Designing a minibinder for a Caldisericum exile stress response protein

The target is an Asp23/Gls24 family envelope stress response protein from Caldisericum exile, or possibly one domain of it. The site consists of an exposed strand, a neighbouring helix and the loops around them.

Target sequence: MSKIILTIDALSSIIENVVLNIEGVKGLYGKSPVKCVFEDSIINVEVNVVARFDYDLRNLGNLIAETVKLEVENITPFKVSEIIVIFGDISYES

Starting binder, 87 residues: MSEKKSPVFVVRKPFKDGKPTFSLDINDTKGLSEEEKEKSRKYMKKLLEQILDIVENDEDAVVPIKIKASSDLPEEIKELIDKIKKN

A model of the two together, with the target as the first chain:
């Protein structure tokens, strides 16, 4: 019987990969683009991304948040209470 | 060397209680080429139109707009910001 130990760094890396595979996300922004805050049985996530200029950021932000919530709740016993999506930059290359 | 591309848009999504909230920081476009400045103006217009739709259709919605950069915003952008703030 194997036991998987998930560190904050591992969770952050998983979230980065999930976000990078979302259509309209060009990349991650900043030194620490993913921040996870744990409290009791709840996790809150902040992600900072570079979006393509031709995307609806309201809809993209919602898609990112929903996708991250589903993945985090799938791989951890924690519930996600809130996700913050920061579009820290826009890519003008299309 | 602090080149910031504008705008910076934030979506906060709660999953238990509450509505999504949004905020917009308008930053200076200095350092961008003329082509990049034109794309930025078009994108800013699209974002502000989306924000206007949000505030017009949800009386409780508040979308703070922070303007960090130069006062030389295009008139079209100023008009959209004014409409949003009147709500």
């Amino acid at each position: 019987m194997s036991k998987i130990i998930l560190t904050i760094d591992a969770l952050s890396s998983i979230i980065e990969n999930v976000v990078l595979n979302i259509e309209g996300v060009k990349g991650l922004y900043g030194k620490s683009p993913v921040k996870c805050v744990f409290e009791d049985s709840i996790i809150n996530v902040e992600v900072n991304v570079v979006a393509r200029f031709d995307y609806d950021l309201r809809n993209l932000g919602n898609l990112i948040a929903e996708t991250v919530k589903l993945e985090v709740e799938n791989i951890t016993p924690f519930k996600v209470s809130e996700i913050i999506v920061i579009f820290g930059d826009i890519s003008y290359e299309s | 060397m602090s080149e910031k591309k504008s705008p910076v848009f934030v979506v906060r999504k709660p999953f238990k209680d509450g509505k999504p909230t949004f905020s917009l920081d308008i930053n200076d476009t200095k350092g961008l080429s003329e082509e990049e400045k034109e794309k930025s103006r078009k994108y800013m217009k699209k974002l502000l139109e989306q924000i206007l739709d949000i505030v017009e259709n949800d009386e409780d919605a508040v979308v703070p707009i922070k303007i960090k950069a130069s006062s030389d915003l295009p008139e079209e952008i100023k008009e959209l910001i004014d409409k949003i703030k009147k709500n």

The binder's first strand pairs backbone to backbone with the target's Ile83, Val85 and Phe87, while its first helix lies against the target's Leu57 and Arg58. Every structure and outcome here comes from computational prediction rather than measurement. Each variant makes one or more replacements in the working design, meaning the best binder so far.

1. Q: In terms of binding, is Y43N an improvement or a regression over the starting design? A: A predicted regression, so the starting design stays. Tyr43, in the binder's first helix, rests against the target's Leu57 and Ile90, whereas asparagine only grazes Ile90. A short polar side chain probably covers this hydrophobic patch less well than a ring.

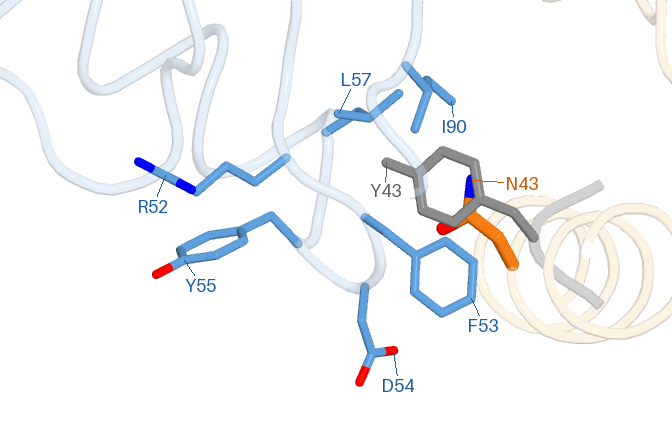
Y43N, with the old side chain in gray, the new one in orange and target residues, including Phe53, Leu57 and Ile90, in blue. Here and below, any dashes link polar atoms that lie close in one sampled model; the text goes by what most predictions agree on, which may be fewer bonds.

2. Q: How do F9L and L47E alter the interaction with the target? A: The predicted interaction is greatly diminished, and neither is kept. Phe9, in the binder's first strand, meets the target's Leu57 and Phe87, and Leu47 reaches the same Leu57 from the binder's first helix. The variant cannot be placed reliably on the target. Shrinking one hydrophobic side chain and charging its neighbour may spoil this cluster, but their effects cannot be separated.

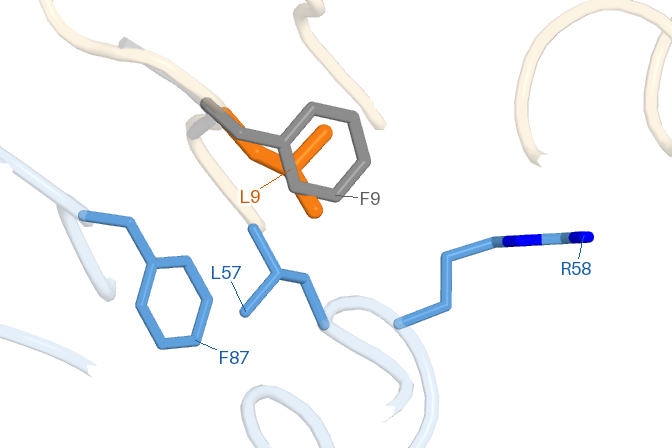
F9L with the target's Leu57, Arg58 and Phe87.

3. Q: Is binding lost with D25E? A: No, it is predicted to improve, and Glu25 enters the working design. The replacement lengthens an acidic side chain in the binder's second strand. Neither residue makes a lasting contact with the target, so the contacts do not explain the gain.

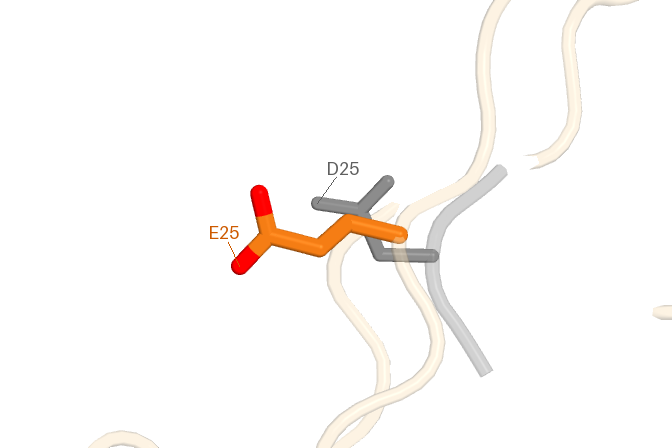
D25E, with no target residue near enough to be drawn.

4. Q: Is R12Y with F22I an improvement or a regression over the working design? A: A large regression in predicted binding, and both are dropped. In the binder's first strand, Arg12 lies against the target's Ile84 and forms a salt bridge with its Glu82. In the second strand, Phe22 leans on the target's Arg58. No dependable arrangement emerges for the variant; losing the charge pair, the ring or both could be responsible.

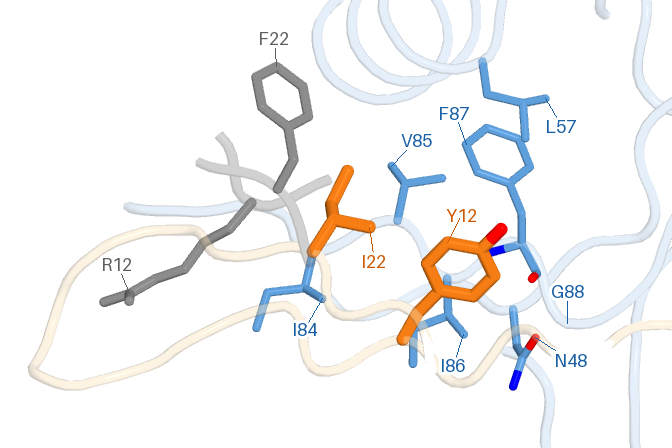
R12Y and F22I, overlaid on the earlier design's pose, with target residues including Leu57, Ile84 and Ile86.

5. Q: What does K4L do to the interaction? A: It diminishes the modelled interaction, so Lys4 stays. This binder loop residue touches the target's Tyr29 and hydrogen bonds to it and to the backbone of the target's Gly88. Leucine merely brushes the target's Asp89. Its side chain cannot form hydrogen bonds, which plausibly accounts for the decline.

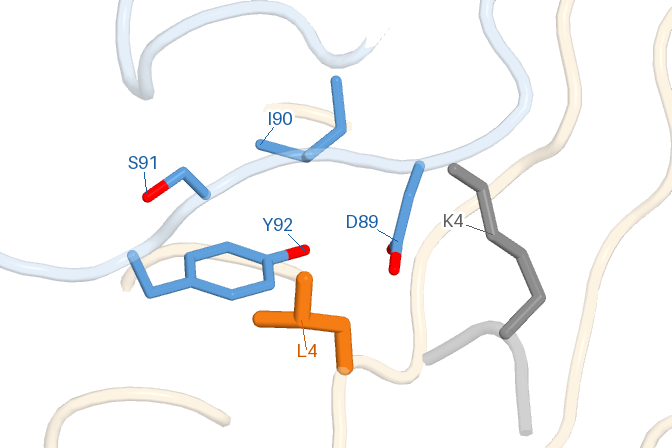
K4L, with the old binder overlaid on the new pose, beside the target's Asp89, Ile90, Ser91 and Tyr92.

6. Q: Is binding lost with R12M and Y43L? A: Yes, predicted binding declines steeply, and the working design is unchanged. Methionine cannot reproduce the salt bridge from the binder's Arg12 to the target's Glu82, and leucine removes the binder ring that rests on the target's Ile90. The variant's placement is too uncertain to show new contacts, and neither replacement can be blamed alone.

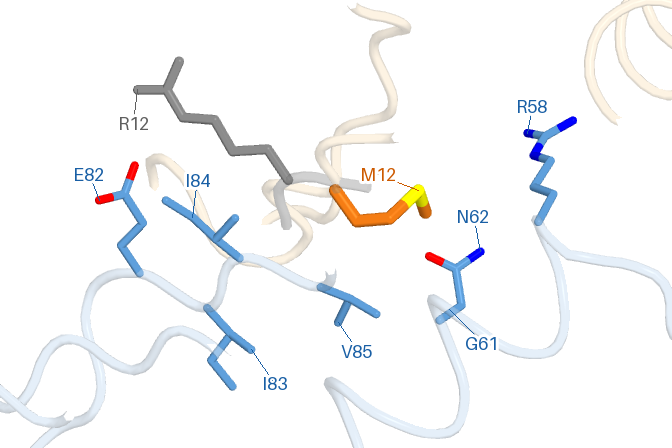
R12M with target residues including Glu82, Ile83 and Ile84.

7. Q: Do F9L and F22D amount to an improvement or a regression? A: A large computed regression, so both are discarded. The binder sits differently: Leu9 has no stable contact where Phe9 paired with the target's Phe87, and Asp22 makes a backbone hydrogen bond to the target's Ile8, outside the original site. An acid might seem a natural partner for the target's Arg58, which the binder's Phe22 touched, but no such pair appears. One or both rings probably help to seat the binder.

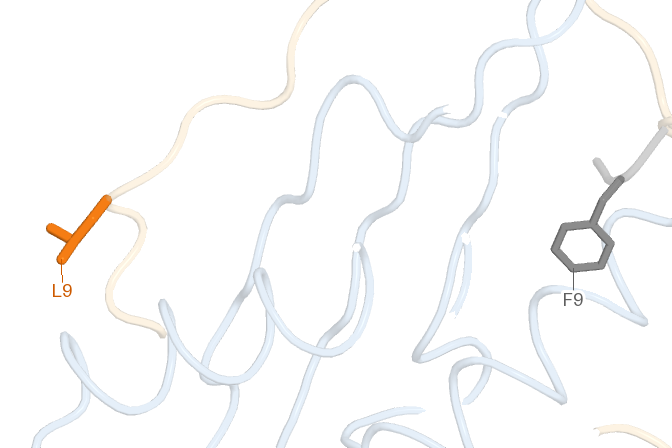
F9L, with the old binder overlaid on the new pose and no target residue close enough to be drawn.

8. Q: How do P7V and Q50E change the interaction? A: The predicted interaction is enhanced, and both join the working design. In the binder's first strand, Pro7 only skims the target's Phe87, while Val7 settles against its Ile90. In the first helix, Gln50 hardly reaches the target's Asp56 and Leu57, while Glu50 lies against its Arg58 and hydrogen bonds to that residue's backbone. An acid can suit the exposed backbone amides at the start of a helix, although the target's Asp56 puts a like charge nearby. Either replacement may supply the gain, which comes even as the binder's Lys4 and Phe15 ease away from the target's Tyr29 and Glu66, respectively.

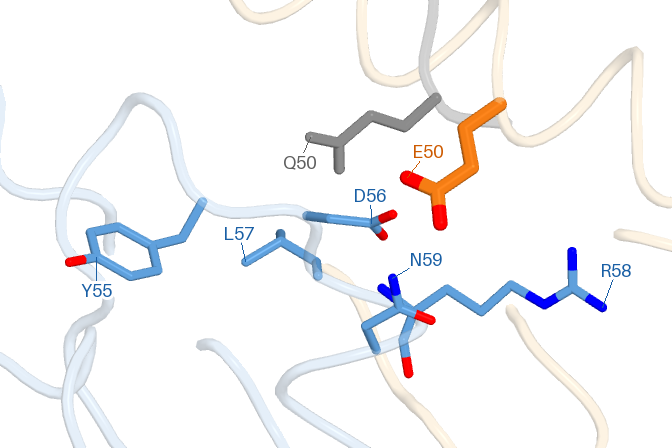
Q50E with target residues including Asp56, Leu57 and Arg58.

9. Q: Is binding lost with K13Y and P14Q? A: Yes, it is expected to fall sharply, and neither is retained. Lys13, in the binder's first strand, hydrogen bonds to the target's Asn62, touches its Ala65, forms a salt bridge with its Glu66 and pairs with the backbone of its Ile83. The binder's Pro14 has only glancing contact with the target's Ser81 and Glu82. The variant finds no convincing position. Losing the lysine's charge is a plausible cause, but so is losing the proline's rigidity.

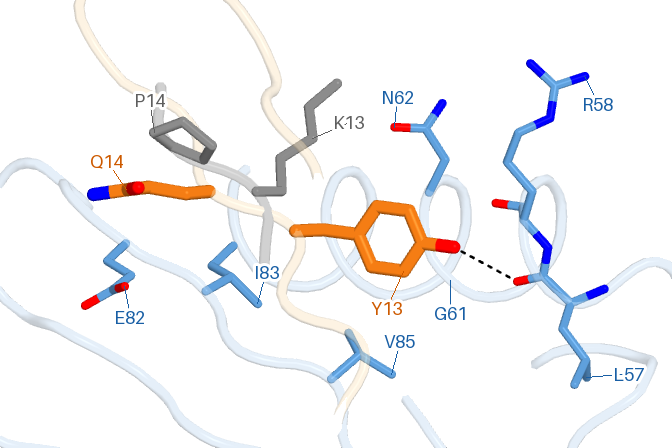
K13Y and P14Q with target residues including Asn62, Glu82 and Ile83.

10. Q: For binding, is V8F an improvement or a regression? A: A large predicted regression, so Val8 remains in the binder's first strand. Valine sits against the target's Gly88; phenylalanine instead reaches its Leu57 and Ile90 and bonds to the backbone of its Phe87. Meanwhile, the binder's Ser6 and Lys39 lose hydrogen bonds to the target's Tyr92, and the binder's Val7 leaves Ile90. Since Phe87 normally pairs with the binder's Phe9, the bulky ring may be shifting the strand out of register.

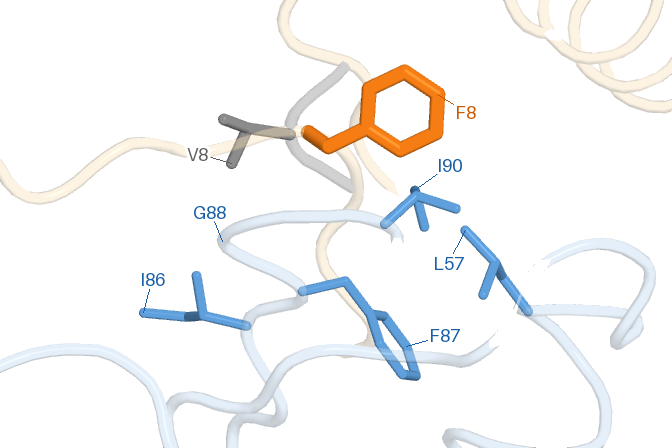
V8F with target residues including Leu57, Phe87, Gly88 and Ile90.

11. Q: How is the interaction affected by S6G and F22D? A: It is greatly diminished in the prediction, and both are set aside. Ser6, in a binder loop, touches and hydrogen bonds to the target's Tyr92, while the binder's Phe22 covers the target's Arg58. The resulting complex is too uncertain to describe. Glycine removes a hydroxyl and adds flexibility, and aspartate removes a broad hydrophobic face; either could matter.

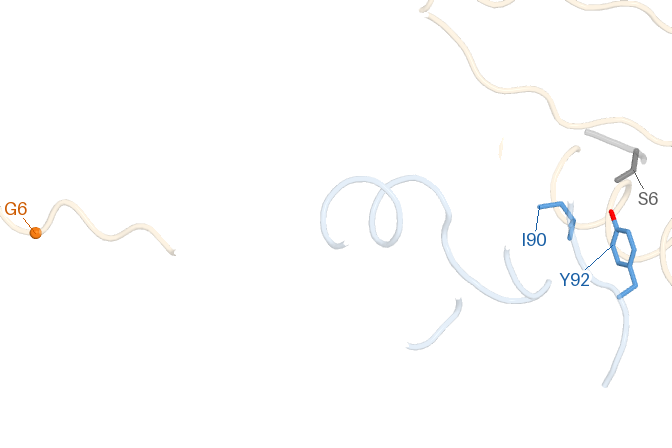
S6G, overlaid on the earlier design's pose, with the target's Ile90 and Tyr92.

12. Q: Is binding lost with K5N? A: No, predicted binding is preserved at about the same level, and the working design keeps Lys5. This binder loop residue only grazes the target's Asp89. Asparagine sits closer to it and hydrogen bonds to the backbone of the target's Gly88, while the binder's Phe15 regains contact with the target's Glu66. Added contacts need not yield a better design.

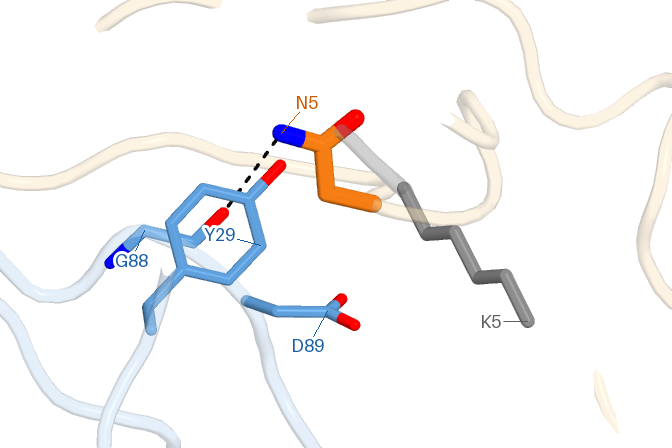
K5N with the target's Tyr29, Gly88 and Asp89.

13. Q: Is V11M with Y43F an improvement or a regression? A: An improvement in modelled binding, and both are carried forward. In the binder's first strand, Met11 keeps valine's backbone bond to the target's Val85 and also reaches Gly61 and Asn62 on the target helix. The binder's Phe43 gives up tyrosine's contact with the target's Asp54 and its bond to the target's Tyr55 backbone, but still covers the target's Phe53, Leu57 and Ile90. Elsewhere, the binder's Ser40 gains a hydrogen bond to the target's Tyr92, and its Val7 leaves Ile90. Methionine may fill spare room while the ring preserves hydrophobic cover, though neither earns the credit alone.

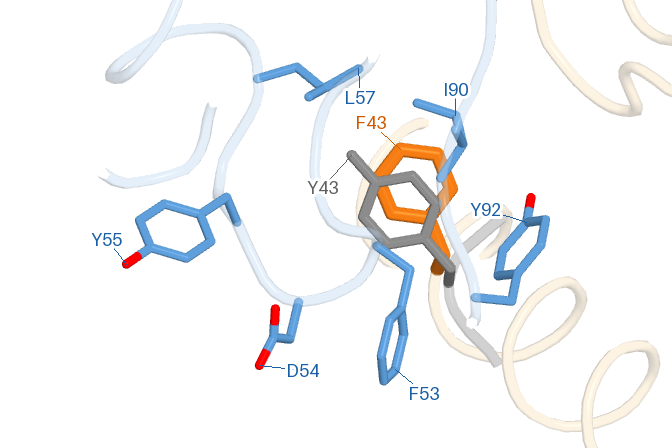
Y43F with target residues including Phe53, Leu57, Ile90 and Tyr92.

14. Q: How do K5N and E50Q alter the interaction? A: The computed interaction is much diminished, so neither is adopted. The binder's Glu50 by now forms a salt bridge with the target's Arg58; neutral glutamine instead contacts the target's Tyr55, Asp56 and Leu57. Binder position 5 moves from the target's Asp89 to its Tyr29 and Gly88. The binder's Ser6 and Leu32 also release the target's Tyr92, and its Val8 leaves Gly88. Because K5N alone is neutral in an earlier working design, the lost charge is the likelier cause.

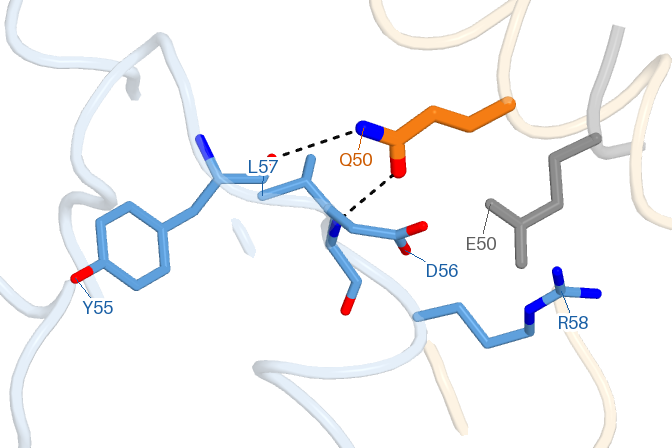
E50Q with the target's Tyr55, Asp56, Leu57 and Arg58.

15. Q: Is binding lost with V10I and F22W? A: Yes, it is predicted to drop markedly, and the working design stands. Both enlarged strand residues keep their partners, Ile10 on the target's Ile86 and Trp22 on its Arg58. The binder's Met11 gains contact with the target's Val85, but its Ser6 and Leu32 lose the target's Tyr92, and its Val8 loses the target's Gly88. Extra bulk at either position may disturb the fit farther away.

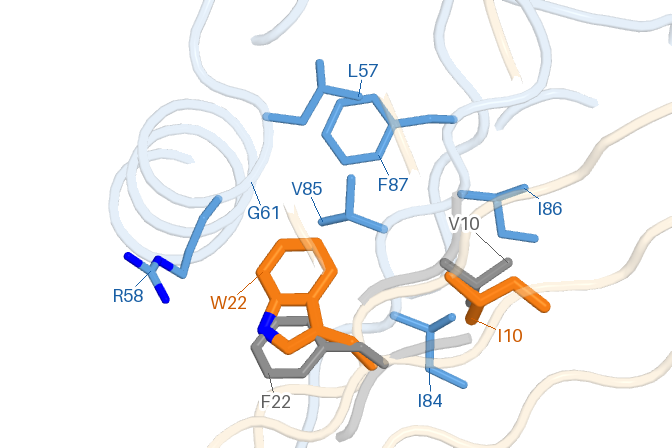
V10I and F22W with target residues including Arg58, Val85 and Ile86.

16. Q: Is V10I alone an improvement or a regression? A: A large predicted regression, so the binder keeps Val10. Isoleucine still rests on the target's Ile86. New contacts form with the target's Tyr29, Phe53 and Asp89, yet the binder's Ser6, Leu32 and Glu36 all part from the target's Tyr92. One extra carbon apparently suffices to shift the fit, so the previous variant says little about F22W itself.

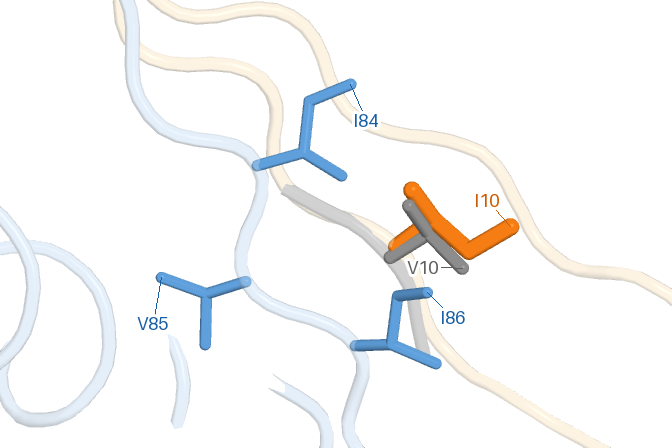
V10I with the target's Ile84, Val85 and Ile86.

The best design overall carries P7V, V11M, D25E, Y43F and Q50E. It is predicted to bind far better than the starting design, with a confidently modelled interface.

Final sequence: MSEKKSVVFVMRKPFKDGKPTFSLEINDTKGLSEEEKEKSRKFMKKLLEEILDIVENDEDAVVPIKIKASSDLPEEIKELIDKIKKN

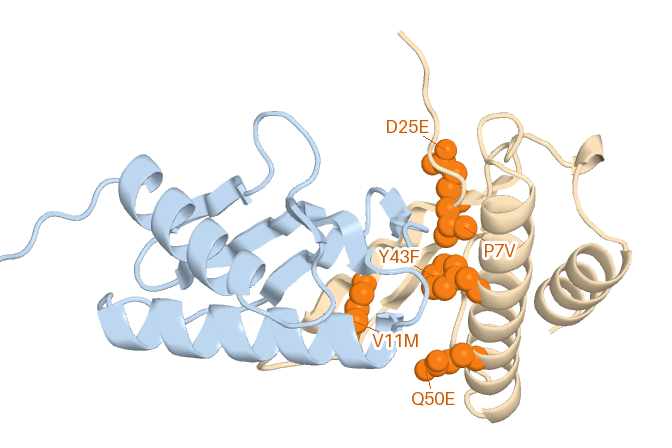
The whole final complex, with the target in pale blue, the binder in pale orange and side chains that differ from the start as orange spheres.

What does this target want from a binder? The predictions favor a strand that pairs with its exposed edge through binder positions 9, 11 and 13. Along it, they favor small valines at 8 and 10, a ring at 9, and positive side chains at 12 and 13 facing the target's Glu82 and Glu66. Methionine at 11 fits against the target helix, and the binder's Phe15, never varied, spans helix and strand.

Around that strand, they favor an aromatic residue at binder position 43 over the target's Phe53, Leu57 and Ile90, with phenylalanine at 22 and glutamate at 50 beside its Arg58. The preferences at binder positions 9, 11, 12, 13, 22 and 50 rest on paired replacements and are less certain. Glutamate is also favored at 25, for no visible reason. The predictions argue against extra bulk at 8 or 10, leucine at 4, a small polar residue at 43, and changes that pull the binder away from the target's Tyr92.